The target is the ATP synthase epsilon chain from Rhodospirillales.

Target sequence: MADAANNKVAFELVTPTALAISEDVDMVVVPGSEGDFGVLAGHTPILTTVRPGVINMYTDGAITKSLFVEGGFAEANPERCTVLAESATDVSELDKSEAEARLSAAREASASADEEAKAAAEKELRIAEEMVRAAGGTAALH

Starting nanobody, numbered sequentially like the target: DVQLQASGGGSVQAGGSLRLSCVASQNVSTFDVLGWYRQVPGSQRERVALIFEDALFYAGSVEGRFTISRDNAKNSIYLQMNNLKPEDSAVYYCRAWDGNEYWGQGTQVTVSS

In silico complex, binder last:
């Protein structure tokens, strides 16, 4: 049953087209706009934007899944954590060559962006930079 | 400081439609998150639909039946609710967030079978 042994957080990751993940976890670490933060059972309610980066899901002291998101919004409370993201990709499925190509294109677009395109180009640049970082391997140092 | 005024609730038979409106006292483009939540007595508010940047997010229970939209010129957001079911009965609250959280006063939706 789900009682005291369930110091679990109900984690949901939602995209515009689907509920991509729905799992109970011991902890989830989210790249918040003010820095990474961990959500455990009993966490004080928090609302924050999510920067491009990796969400790590922990069970039994180990990461069980790592998801790259291009940005989003997180809502957490004592029992659950919901991340709304336009996309989510398992880090193990990221292709470094594709990420590098995306970064190269983003740099070119940023360099040539006019006033109307500037914000979108900078957002794409941040996403591509973090995707290359994530695809470079699951560095335990970060 | 920020005021959100929700309206459009009412009573309707199952299968019917309603359109909720929420008018903000300032330009809705200034918020990072806009959306609709609902609450039945004895439960926590639950997410129904959100706009974050240009993306739309729906609760699974309403996907395909509800549509959230925004009209920046009227400082308004809307929730079109089609094919309503008795379990959709709740008080619906609009929400805005820009680092601070703002809620409308709520509008009651009652769906009879």
């Amino acid at each position: 049953m789900a009682d005291a042994a369930n110091n679990k957080v109900a984690f949901e990751l939602v995209t515009p087209t689907a509920l991509a993940i729905s799992e109970d976890v011991d902890m989830v670490v989210v790249p918040g706009s003010e820095g990474d933060f961990g959500v455990l059972a009993g966490h004080t309610p928090i609302l924050t934007t999510v920067r491009p980066g990796v969400i790590n899901m922990y069970t039994d002291g180990a990461i069980t899944k790592s998801l790259f998101v291009e940005g989003g919004f997180a809502e957490a409370n004592p029992e659950r954590c919901t991340v709304l993201a336009e996309s989510a990709t398992d880090v193990s499925e990221l292709d470094k060559s594709e990420a590098e190509a995306r970064l190269s294109a983003a740099r070119e677009a940023s360099a040539s962006a006019d006033e109307e395109a500037k914000a979108a180009a900078e957002k794409e640049l941040r996403i591509a930079e973090e995707m290359v970082r994530a695809a470079g391997g699951t560095a335990a140092l970060h | 400081d920020v005021q959100l005024q929700a309206s459009g609730g009412g009573s309707v038979q199952a299968g019917g439609s309603l359109r909720l409106s929420c008018v903000a006292s300032q330009n809705v483009s200034t918020f990072d998150v806009l959306g609709w939540y609902r609450q039945v007595p004895g439960s926590q508010r639950e997410r129904v639909a959100l706009i974050f940047e240009d993306a739309l997010f729906y609760a699974g229970s309403v996907e395909g039946r509800f549509t959230i939209s925004r009209d920046n010129a009227k400082n308004s957001i809307y929730l079109q609710m089609n094919n309503l079911k008795p379990e959709d009965s709740a008080v619906y609250y609009c929400r805005a967030w820009d680092g601070n959280e703002y809620w409308g006063q709520g509008t009651q939706v009652t769906v009879s079978s």

All structures and binding outcomes here are computational predictions, and none has been measured.

The first trial changes the binder's Ala55 to Ile in CDR2 and Glu101 to Lys in CDR3. Predicted affinity is much lower. Ala55 rests against the target's Glu86, and Glu101 against its Leu47. The variant cannot be placed reliably, so added bulk and reversed charge are only possible explanations. The starting design remains the template.

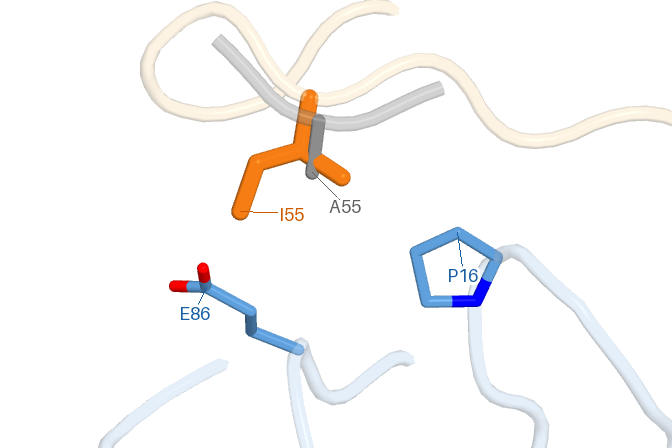
Ala55 to Ile near the target's Pro16 and Glu86, with the old side chain gray, the new one orange and target residues blue. Here and below, any dashes link polar atoms that lie close in one sampled model; a bond that most other predictions lack is treated as absent in the text.

Asp54 to Leu and Phe57 to Leu, both in CDR2, give much lower predicted affinity. Asp54 has no steady contact, but Phe57 covers a largely nonpolar target patch of Val14, Thr15, Pro16, Leu84 and Ala85. No dependable pose emerges, though the smaller leucine plausibly covers this patch less well.

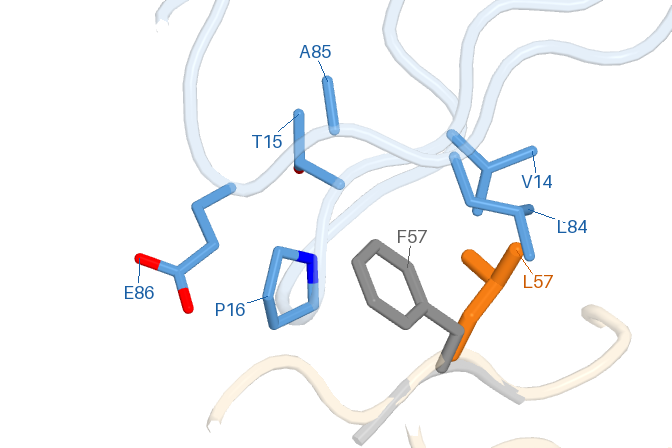
Phe57 to Leu, overlaid on the template's pose, beside target residues including Val14, Pro16 and Leu84.

With Phe57 to Leu and Tyr58 to Glu, predicted affinity is again far lower. The binder's Tyr58 only grazes the target's Val14. The variant's position is uncertain, but losing the ring at 57 is what this trial shares with the previous one.

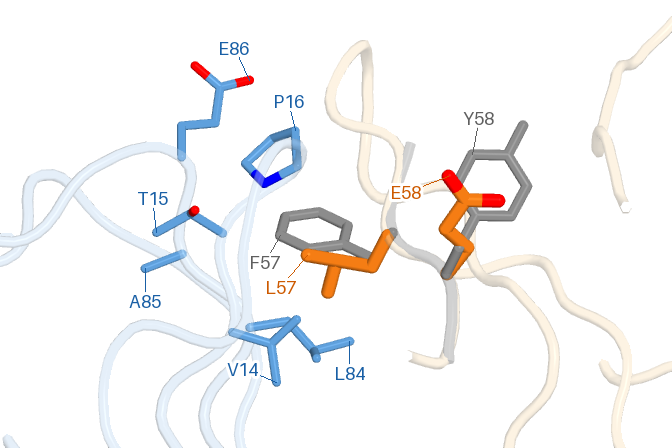
Phe57 to Leu and Tyr58 to Glu, overlaid on the template's pose, near the target's Val14, Pro16 and Leu84.

Next come Thr30 to Ser in CDR1 and Glu101 to Asp, and predicted affinity is higher. Neither residue at 30 touches the target steadily, and Asp101 keeps the negative charge and the contact with the target's Leu47. The contacts do not explain the gain. Both substitutions enter the template.

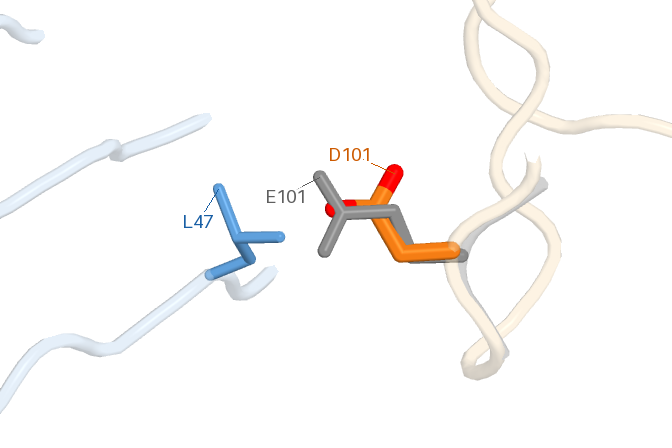
Glu101 to Asp beside the target's Leu47.

Leu56 to Val with Phe57 to Leu lowers predicted affinity. Position 56 loses a faint contact with the target's Pro16, and Leu57 retains only Val14 of the patch. The binder shifts, and its framework Arg47 gains salt bridges to the target's Glu12 and Glu75 but nears the like-charged Arg80. The binder's Leu50 and Phe52 lose some packing, and its Glu53 loses a salt bridge to the target's Lys123. The ring at 57 may help hold CDR2 in place.

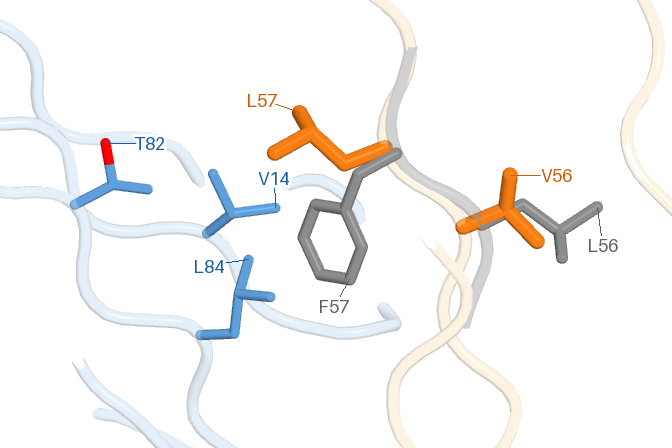
Phe57 to Leu and Leu56 to Val, with the template overlaid on the new pose, near the target's Val14, Thr82 and Leu84.

Ala55 to Phe and Asp101 to Glu also yield lower predicted affinity. Phe55 reaches the target's Pro16 as well as Glu86, while Glu101 still lies against its Leu47. An extra contact therefore need not mean a better design. The cost could come from bulk at 55 or from undoing the earlier substitution at 101.

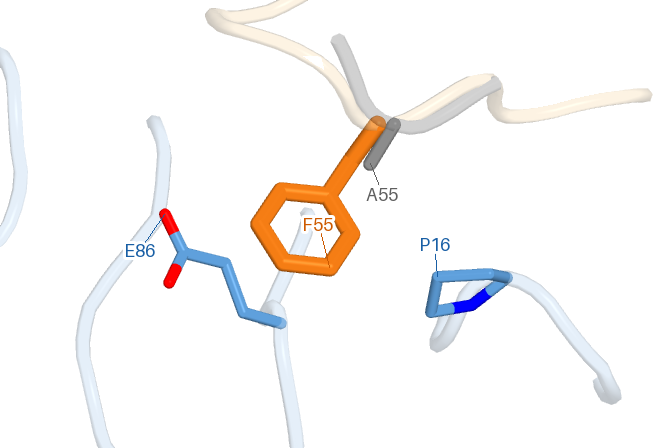
Ala55 to Phe beside the target's Pro16 and Glu86.

When Phe52 to Glu accompanies Phe57 to Asn, predicted affinity is much lower. In the template, CDR2's Phe52 lies on the target's Thr49, Gly72 and Phe73. The variant has no reliable pose, but both new side chains are polar, and burying them on mostly nonpolar surfaces would probably cost more in lost hydration than it returns.

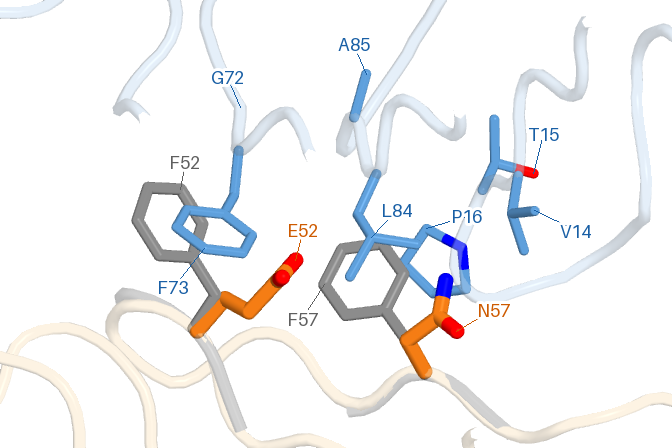
Phe52 to Glu and Phe57 to Asn, overlaid on the template's pose, near the target's Pro16, Phe73 and Leu84.

The next trial pairs Phe52 to Ile with Arg95 to Pro in CDR3. Predicted affinity is much higher. Ile52 keeps the target's Gly72 and Phe73 and trades Thr49 for Leu84. Pro95 makes no steady contact, giving up arginine's packing on the target's Leu47 and its salt bridge to Glu75.

The pose shifts and other binder residues fill in: Val33 meets the target's Thr49, Tyr37 meets Leu47, and Arg47 settles against Glu75. Meanwhile the binder's Leu50, Trp97 and Asp101 lose contact with the target's Leu84, Thr48 and Leu47, respectively. Smaller side chains may let the surfaces fit more closely, though neither substitution can be credited alone. Both are carried into the template.

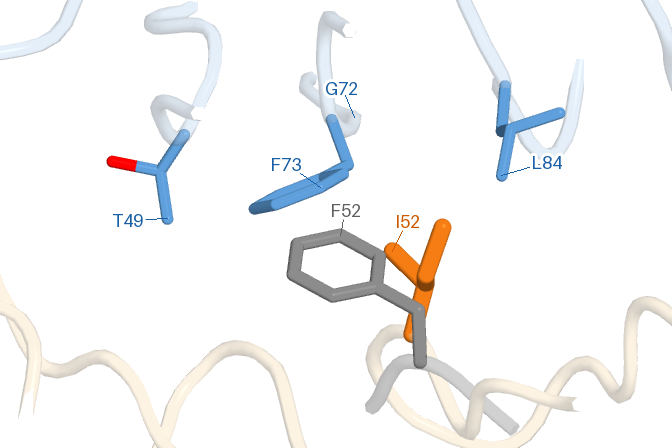
Phe52 to Ile among the target's Thr49, Gly72, Phe73 and Leu84.

Against this template, Ala55 to Asn with Phe57 to Trp has far lower predicted affinity. Asn55 forms a hydrogen bond to the target's Glu86, and Trp57 touches the same patch as phenylalanine. These contacts leave the drop unexplained, although a larger ring can touch the same residues while fitting them less well.

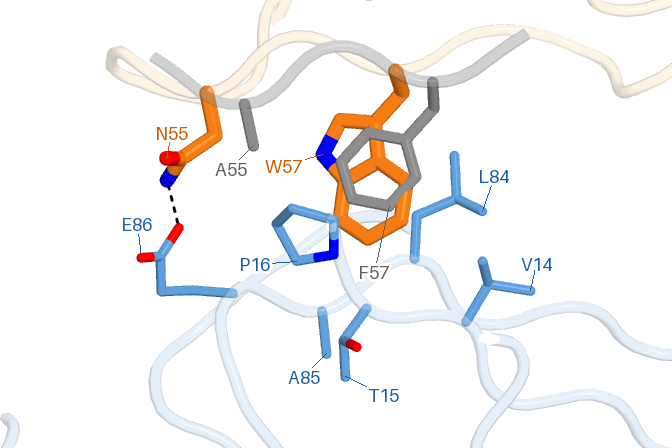
Ala55 to Asn and Phe57 to Trp near the target's Pro16, Leu84 and Glu86.

Ala55 to Asp and Phe57 to Val likewise leave predicted affinity much lower. Val57 reaches only the target's Leu84, and Asp55 touches Pro16 instead of Glu86. The binder's Glu53 now presses against the target's Lys123 and the like-charged Glu86. Lost nonpolar packing and crowded negative charges are both plausible costs.

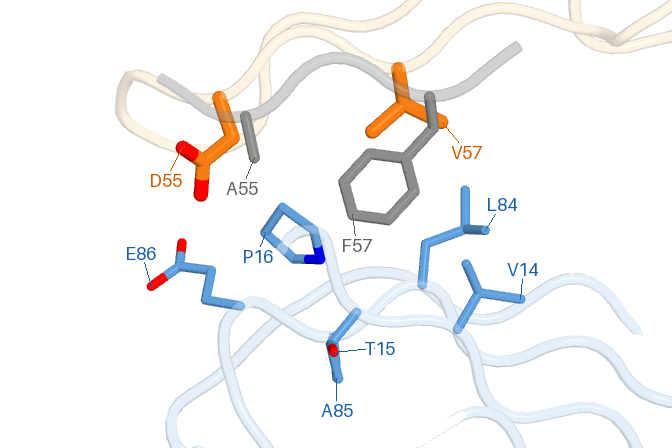
Ala55 to Asp and Phe57 to Val near the target's Pro16, Leu84 and Glu86.

Ile52 to Phe and Asp101 to Glu restore the starting residues at those positions, and predicted affinity is much lower. Phe52 leaves the target's Phe73 and Leu84 and lies on Gly71, Gly72 and Glu86, while Glu101 just brushes Leu47. The binder's Val33 loses the target's Thr49, and its Glu53 approaches the target's Glu86. Since Pro95 is still present, proline alone appears insufficient for the earlier gain.

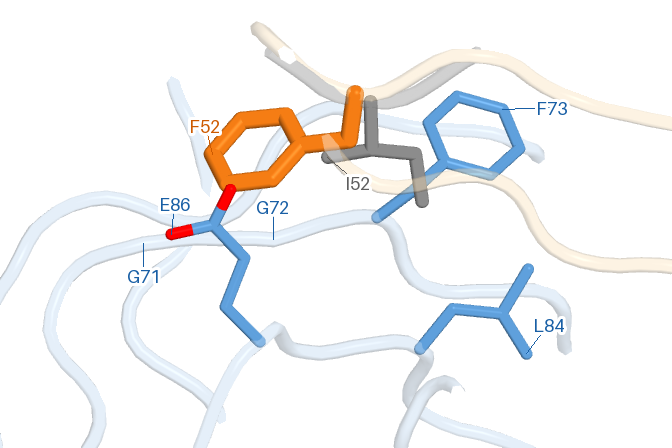
Ile52 to Phe near the target's Gly71, Gly72, Phe73, Leu84 and Glu86.

For Glu53 to Lys with Phe57 to Leu, predicted affinity is far lower. No trustworthy pose is found. Lysine would replace the salt bridge to the target's Lys123 with possible repulsion, but every earlier variant with Leu57 also loses ground, so the charge's share is unclear.

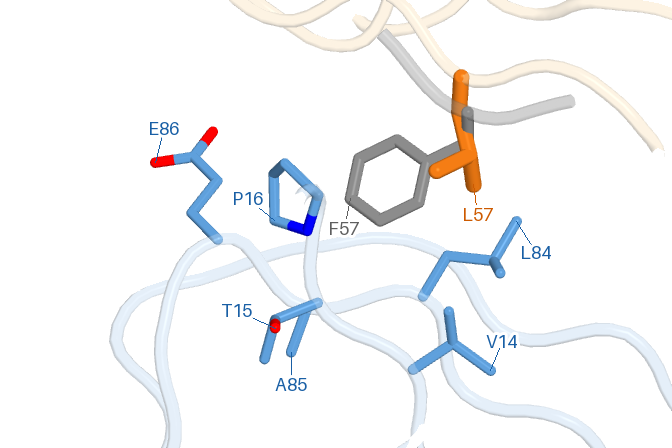
Phe57 to Leu beside target residues including Val14, Pro16 and Leu84.

Val33 to Trp in CDR1, together with Phe57 to Tyr, gives much lower predicted affinity. Trp33 keeps the target's Phe73 but loses Thr49. Tyr57 gains a hydrogen bond to the backbone of the target's Glu86 but loses Val14. The binder's Arg47, Ile52 and Trp97 each give up packing too, suggesting that the added bulk unsettles neighboring contacts.

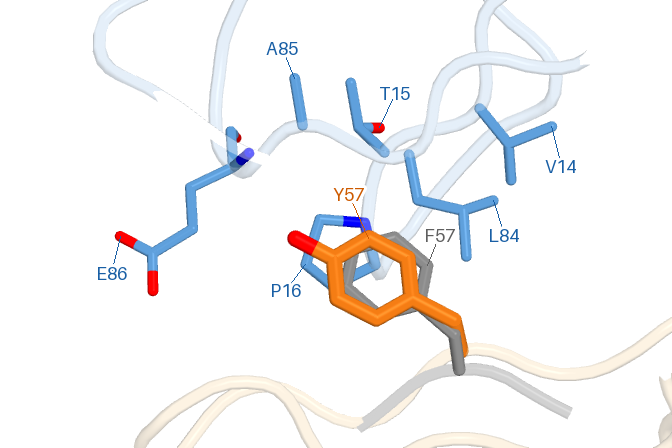
Phe57 to Tyr near the target's Val14, Pro16, Leu84 and Glu86.

Leu50 to Phe in CDR2 and Trp97 to Tyr in CDR3 bring much lower predicted affinity. Both positions keep their target partners: Phe73 for 50, and Leu47, Thr49 and Phe73 for 97. In the binder's framework, however, Tyr37 loses its hydrogen bond to the target's Glu75, and Arg47 trades the target's Leu84 for Thr82. The cost may lie in these indirect changes.

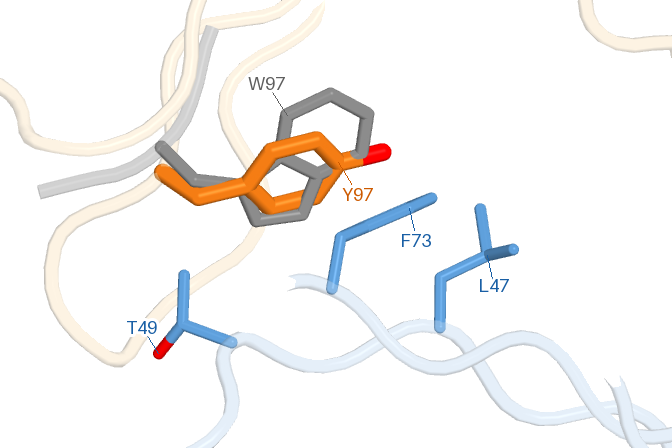
Trp97 to Tyr beside the target's Leu47, Thr49 and Phe73.

With Val33 to Ile and Trp97 to Phe, predicted affinity is lower. Both new side chains touch the target's Phe73, but both lose Thr49, and Phe97 also loses Leu47. The binder's Ile52 slips off Phe73 as well. Tryptophan's broad double ring seems to suit this surface better.

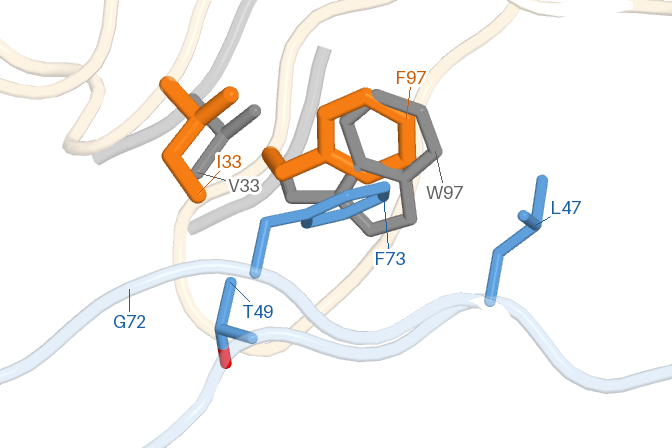
Val33 to Ile and Trp97 to Phe near the target's Leu47, Thr49, Gly72 and Phe73.

Ile52 to Met, paired with Gly99 to Leu in CDR3, results in lower predicted affinity. Met52 keeps the target's Gly72 and Leu84 but exchanges Phe73 for Ala85. Leu99, like glycine, only skims the target's loop at Ser33 and Glu34. The binder's Leu50 regains the target's Leu84, while its Val33 loses Thr49. Flexible methionine may fit less snugly than branched isoleucine, though losing glycine could also strain CDR3.

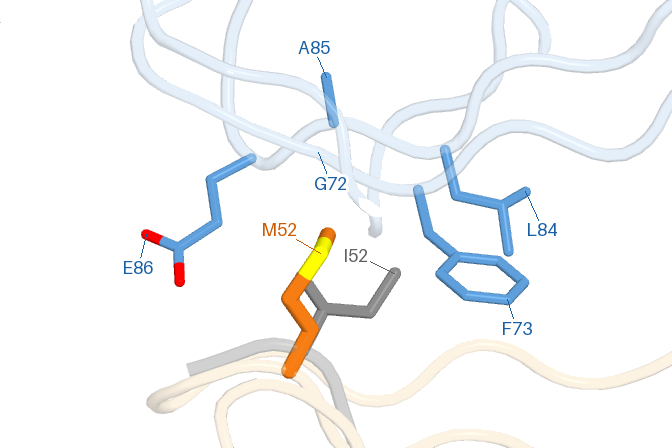
Ile52 to Met near the target's Gly72, Phe73, Leu84, Ala85 and Glu86.

The best design overall carries Thr30 to Ser, Phe52 to Ile, Arg95 to Pro and Glu101 to Asp. Its interface is modelled with confidence, and its predicted affinity is much higher than the starting design's.

Final sequence: DVQLQASGGGSVQAGGSLRLSCVASQNVSSFDVLGWYRQVPGSQRERVALIIEDALFYAGSVEGRFTISRDNAKNSIYLQMNNLKPEDSAVYYCPAWDGNDYWGQGTQVTVSS

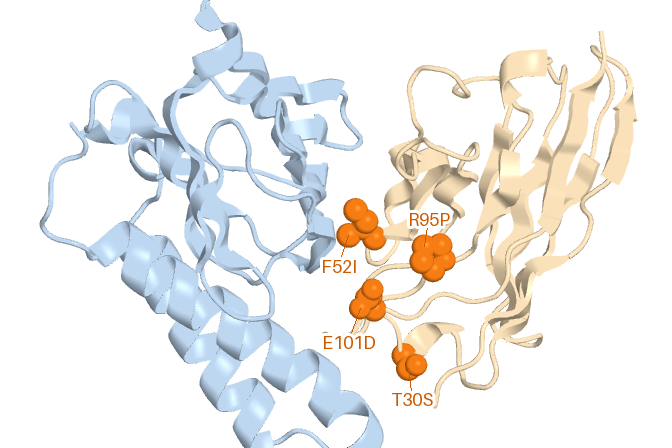
The whole final complex, with the target pale blue, the binder pale orange and side chains that differ from the start as orange spheres.

The predictions favor closely fitted nonpolar side chains on this target's strands. The binder's Phe57 covers the target's Val14, Thr15, Pro16, Leu84 and Ala85, and every variant replacing it scores lower, though always alongside a second substitution. Around the target's Phe73, the favored binder residues are compact aliphatic ones, Val33, Leu50 and Ile52, together with a broad Trp97 that also spans the target's Leu47 and Thr49. The binder's framework Tyr37 and Trp103 add packing on that leucine.

Polar contacts complete the modelled interface: the binder's Tyr37 and Arg47 engage the target's Glu75, and its Glu53 pairs with Lys123 on a target helix. Pro95 and Asp101 belong to the favored combination without steady contacts of their own. The predictions argue for keeping a small alanine at binder position 55, and against extra bulk at 33 or 50, polar replacements at 52 or 57, and added negative charge near the target's Glu86.